Interviewer: This site mixes exposed hydrophobic side chains with arginines and glutamates, across helices and loops. How does a binder cover the greasy parts while accommodating the charges? The target is a bacterial coenzyme Q-binding protein with a COQ10 START domain.

Its sequence: MITVSAETFLSSSAEETWVALGRRSTYSLFPGVTPGAKATGPLQHALDLPIVERVEQTVTLSVSRAGRNGGRERRFALRGPLVSIAGRWRLEPNNDGVRLHVTLDYEIAPLLKEQAVNTLRSRSPLPIRTDAATILSRTVDEFFETRLVEHAAAYCDAVRVHLAGRRA

The starting 80-residue minibinder: DIKKAKKKLLKYYDKEVGKASPKDKKFKKFFLEIEFYNSKGEELTEEELKENEDALKEFMEFLMEFFDPKFKKKKKKKKK

Designer: Structures and outcomes here are all computed, not measured. Every replacement is in the binder, and each variant is compared with the reference, the best design so far.

Interviewer: Isoleucine in place of Phe59 and arginine in place of Leu63 make a better binder. Agree or disagree?

Designer: Disagree; predicted binding is far worse, with no reliable bound arrangement. In the binder's third helix, Phe59 rests on target Arg123, Ser124 and Pro125, while Leu63 grazes target Leu120 and Phe143. Losing the ring or putting charge beside hydrophobic residues could each be responsible.

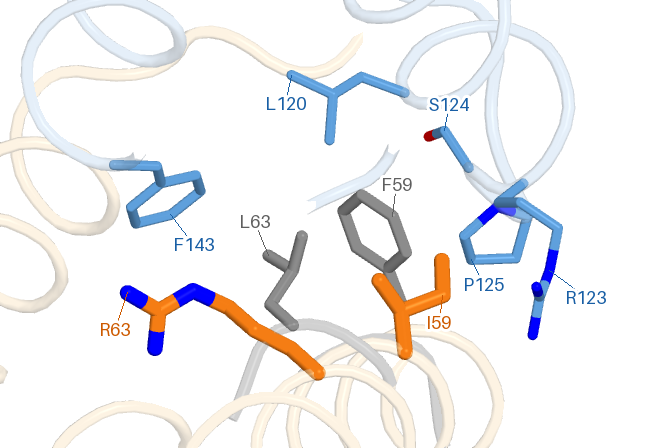
Isoleucine 59 and arginine 63, overlaid on the earlier pose near target Leu120, Arg123, Pro125 and Phe143, with old side chains gray, new ones orange and target residues blue. The close-ups each come from a single predicted structure, whose polar contacts are dashed; the text goes by what most predictions agree on, which may be fewer bonds.

Interviewer: Is binding preserved, improved or reduced with leucine in place of Tyr37?

Designer: Improved, in the prediction, so this becomes the reference. The loop position keeps its backbone hydrogen bond to target Pro127. It gives up a hydrogen bond to target Arg129 but now packs against Pro127 and Ile128 as well as Arg129, suggesting that nonpolar fit matters more here.

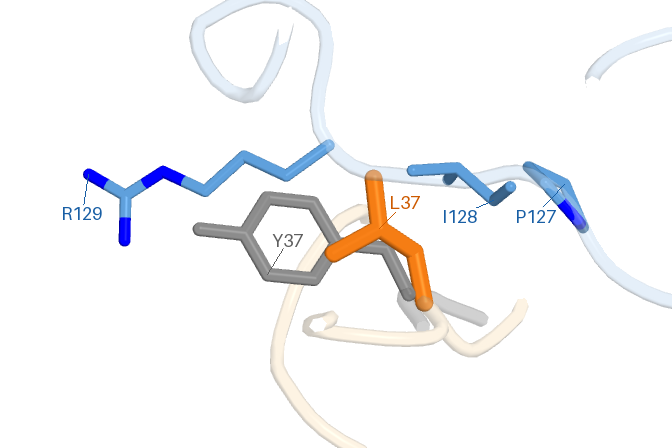
Leucine in place of Tyr37, beside target Pro127, Ile128 and Arg129.

Interviewer: How does a variant with phenylalanine in place of Leu56 and tyrosine in place of Phe62 compare?

Designer: It is predicted to outperform the reference, and both replacements stay. These third-helix positions keep their partners: target Pro125 and Leu126 for 56, Arg123 for 62. Rings often sit well on proline, but neither replacement can be credited separately.

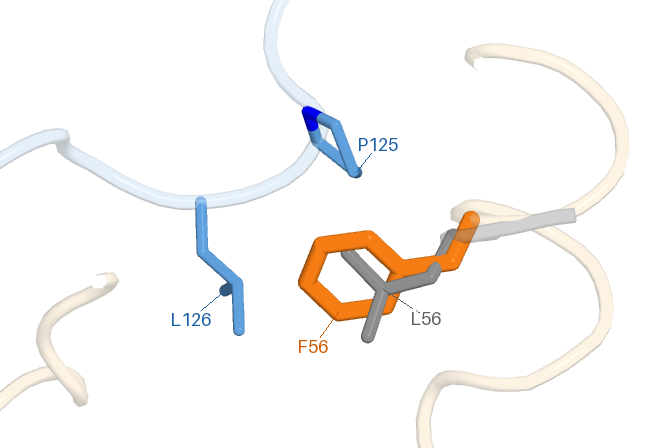
Phenylalanine in place of Leu56, beside target Pro125 and Leu126.

Interviewer: Does glutamate in place of Phe59 strengthen binding?

Designer: No, modelled binding is far worse. Glutamate forms a salt bridge with target Arg123 and still touches Pro125, but loses Ser124. The charge pair apparently cannot make up for a broad aromatic face.

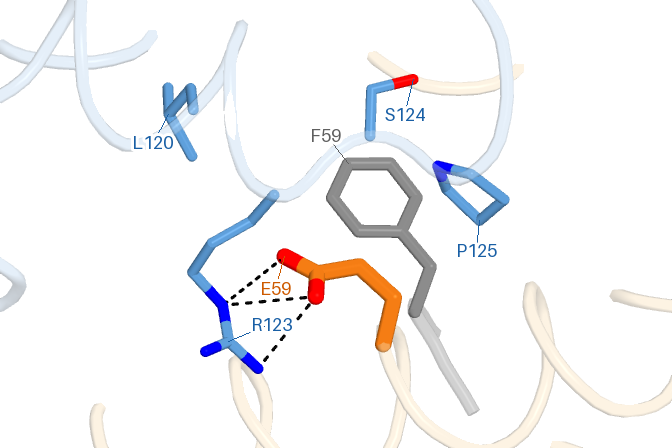
Glutamate in place of Phe59, near target Arg123, Ser124 and Pro125.

Interviewer: Would tyrosine in place of Lys23, with isoleucine in place of Phe67, be a step backward?

Designer: No, a predicted step forward, and both carry on. In the second helix, Lys23 touches only target Thr146, whereas tyrosine also reaches Pro50 and Phe143. In the third, isoleucine keeps target Phe143 and adds Ile51. Wider hydrophobic coverage may explain the pair's gain.

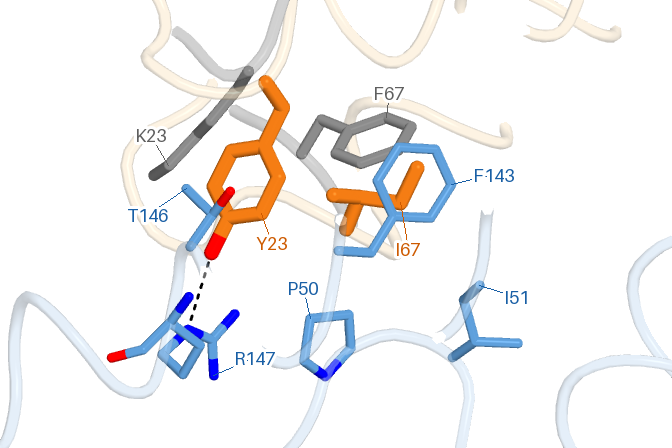
Tyrosine 23 and isoleucine 67 near target Pro50, Ile51, Phe143 and Thr146, with the old binder overlaid on the new pose.

Interviewer: With phenylalanine in place of Leu44, would the binder lose grip?

Designer: Yes, its grip is expected to loosen. Either side chain at this loop position meets target Leu126, but contacts rearrange nearby: binder Asn52, Phe56 and Phe59 each lose a partner, while Phe36 and Tyr62 gain one. The larger ring may disturb its neighbours.

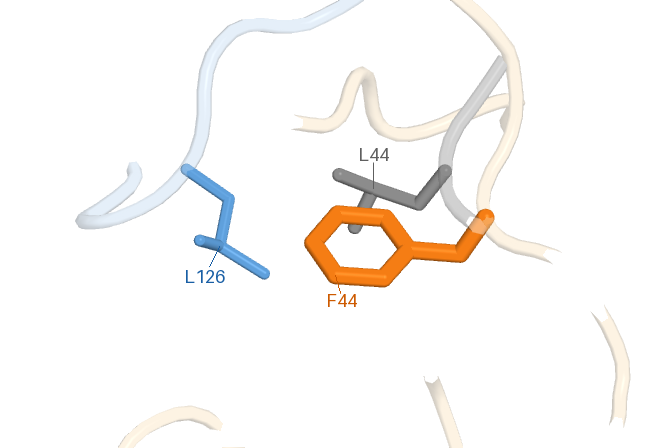
Phenylalanine in place of Leu44, beside target Leu126.

Interviewer: Tyrosine in place of Glu35 gives a better binder. Agree?

Designer: Disagree; it is predicted to bind far worse. This loop glutamate holds target Arg129 through a salt bridge, packing and a backbone hydrogen bond. Tyrosine loses all of that, instead meeting target Leu120, Ser124 and Ile128 as the binder shifts. Glu35 probably anchors the loop.

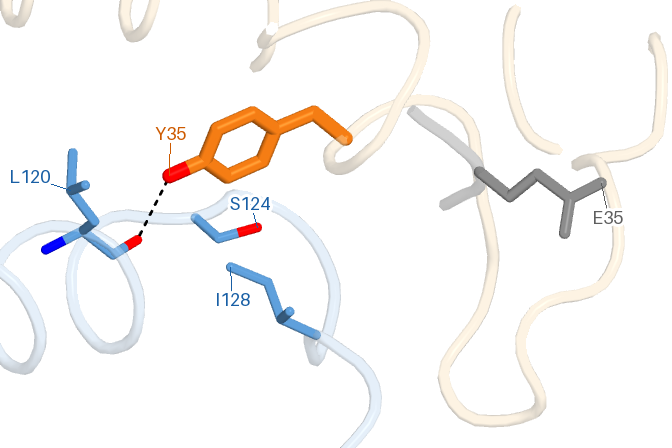
Tyrosine in place of Glu35 near target Leu120, Ser124 and Ile128, with the old binder overlaid on the new pose.

Interviewer: Does isoleucine in place of Leu63 preserve, improve or reduce binding?

Designer: Predicted binding is preserved, and the reference keeps leucine. Both side chains lie against target Leu120, so this spot seems to tolerate either branching pattern.

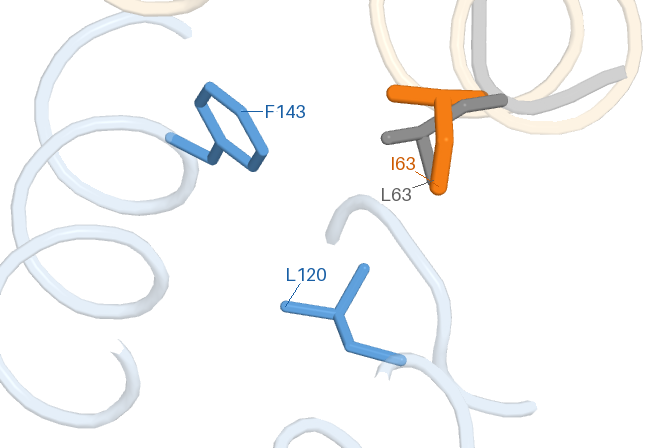
Isoleucine in place of Leu63, near target Leu120 and Phe143.

Interviewer: How does leucine in place of Phe36 compare in affinity?

Designer: Its computed affinity falls short of the reference. Leucine still touches target Ile128, but binder Ile34 loses target Ile135, and binder Leu37 loses Ile128. Binder Glu35 also ends up near the like charge of target Asp131. The ring may help shape this whole loop.

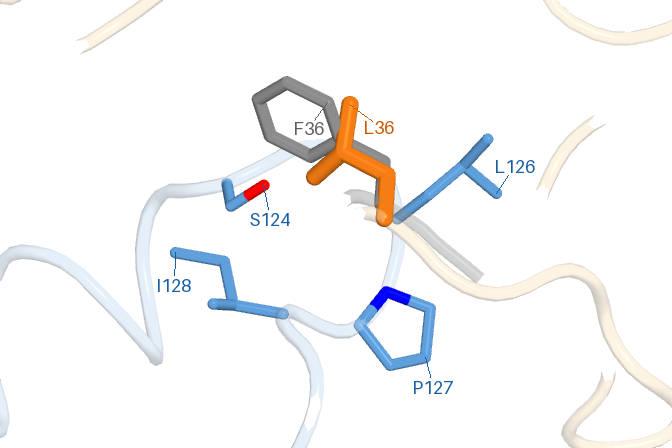
Leucine in place of Phe36, near target Leu126, Pro127 and Ile128.

Interviewer: Do leucine in place of Phe30 and leucine in place of Asn52 help binding?

Designer: No, the prediction is far worse and settles on no convincing complex. Phe30, in the second helix, sits against target Leu136 and Thr139; Asn52, in the third, touches target Leu126. Shrinking Phe30 could leave a hydrophobic gap, though the two effects cannot be separated.

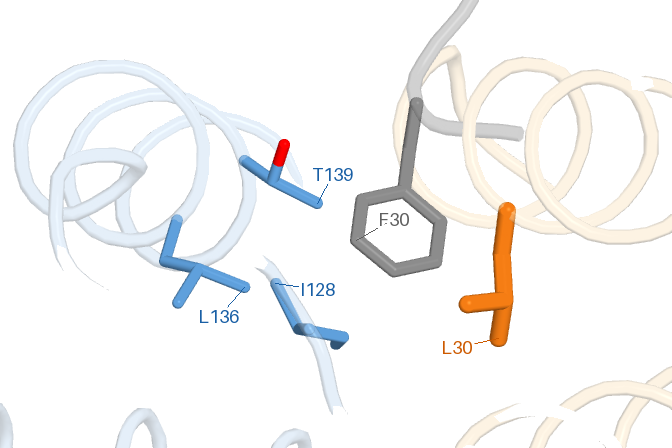
Leucine in place of Phe30, overlaid on the earlier pose near target Ile128, Leu136 and Thr139.

Interviewer: Would phenylalanine in place of Lys29, with aspartate in place of Glu33, be a step backward?

Designer: Yes, modelled binding worsens. Both sit in the second helix. Aspartate keeps the salt bridge to target Arg138 and the contact with Ile135. Lys29, though close to Arg138's like charge, pairs with target Glu142, whereas phenylalanine finds no lasting partner. That lost pairing is a plausible cause, but the shorter acid may contribute.

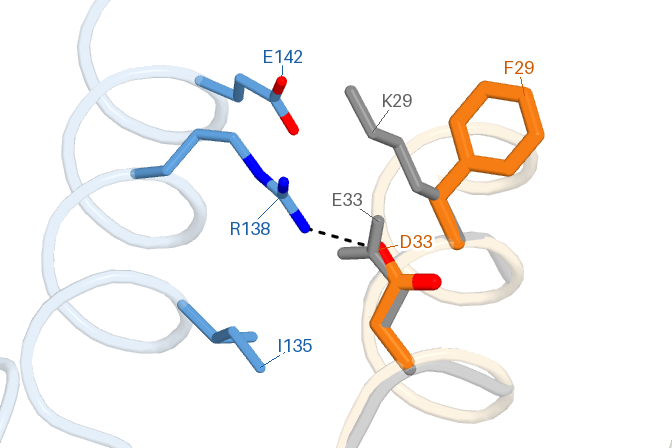
Phenylalanine 29 and aspartate 33, near target Ile135, Arg138 and Glu142.

Interviewer: Would tyrosine in place of Lys29, with leucine in place of Phe59, loosen the grip?

Designer: Yes, the predicted grip loosens greatly. Tyrosine hydrogen-bonds to target Arg138 but gives up the Glu142 salt bridge. Leucine keeps target Ser124 and Pro125 but loses Arg123. Either loss could matter.

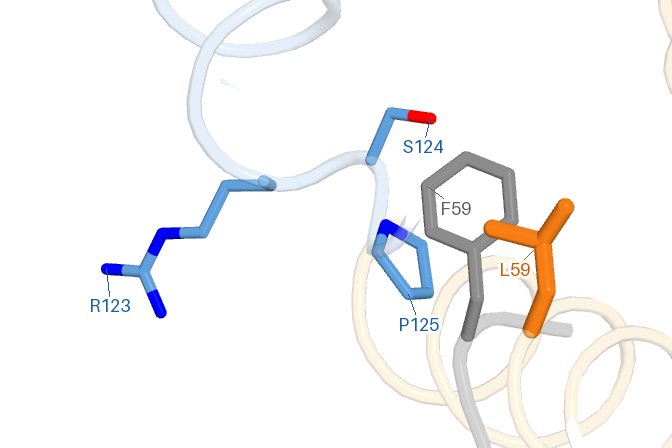
Leucine in place of Phe59, near target Arg123, Ser124 and Pro125.

Interviewer: Methionine in place of Ile67 makes a better binder. Agree or disagree?

Designer: Disagree; predicted binding is about equal, so isoleucine stays. Methionine keeps target Phe143 and drops Ile51, while binder Lys29 and Ala55 gain contacts. The position seems to accept more than one hydrophobic shape.

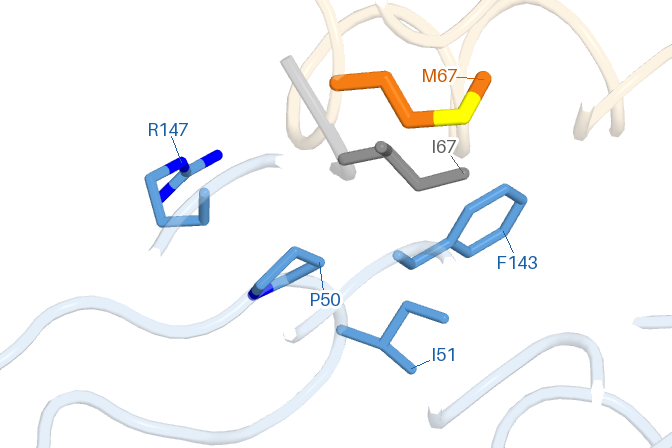
Methionine in place of Ile67, near target Ile51 and Phe143.

Interviewer: With leucine in place of Phe59 alone, is binding preserved, improved or reduced?

Designer: Reduced, in the model. Leucine touches the same target residues, Arg123, Ser124 and Pro125, so the partners alone don't explain it; a flat ring presumably covers them better. The drop is smaller than with tyrosine 29 alongside, suggesting that replacing Lys29 has its own cost.

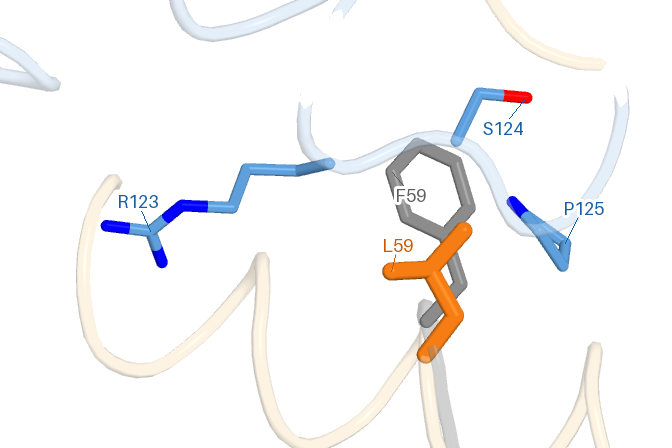
Leucine alone in place of Phe59, beside target Arg123, Ser124 and Pro125.

Interviewer: How does lysine in place of Phe66 compare with the reference?

Designer: It is predicted to outperform it and is kept. This third-helix position trades packing on target Ile51 and Thr119 for a backbone hydrogen bond with Ile51. Binder Phe30 also gains target Leu120, and binder Ala55 gains Pro125. A backbone bond needs no lysine charge, so removing the ring may simply let the binder settle better.

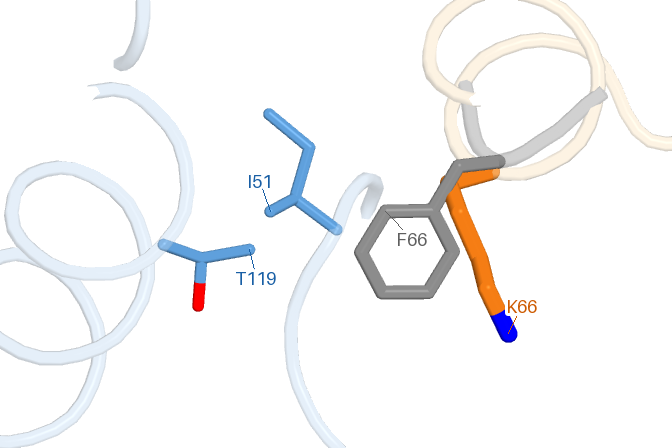
Lysine in place of Phe66, near target Ile51 and Thr119.

Interviewer: Which design comes out best overall?

Designer: That last variant, carrying Tyr23, Leu37, Phe56, Tyr62, Lys66 and Ile67. It has a confidently modelled interface and is predicted to bind far better than the start.

Its sequence: DIKKAKKKLLKYYDKEVGKASPYDKKFKKFFLEIEFLNSKGEELTEEELKENEDAFKEFMEYLMEKIDPKFKKKKKKKKK

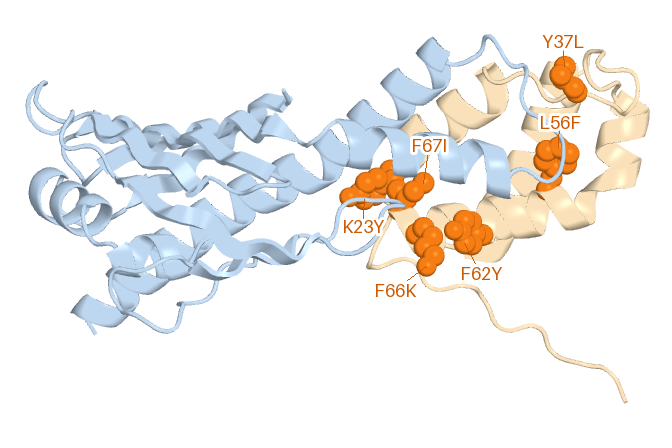
The final complex, with the target pale blue, the binder pale orange and side chains that differ from the start as orange spheres.

Interviewer: What does this target want from a binder?

Designer: The predictions favor hydrophobic coverage supported by well-placed charges. Along the target's Arg123 to Arg129 stretch, they favor binder Phe59 and Phe36 as rings, Leu37 and Leu44 as aliphatic side chains, and Glu35 paired with Arg129.

With less certainty, since they change in pairs, they favor binder Phe30 against target Leu136, Tyr23 against Phe143, Phe56 on Pro125 and Tyr62 at Arg123. Binder Lys29 and Glu33 complement target Glu142 and Arg138. Positions 63 and 67 accept similar nonpolar side chains, and 66 prefers lysine to phenylalanine.

The predictions argue against shrinking the rings at 36 and 59, putting an acid at 59, adding bulk at 44, or trading the salt bridges at 29 and 35 for aromatic side chains.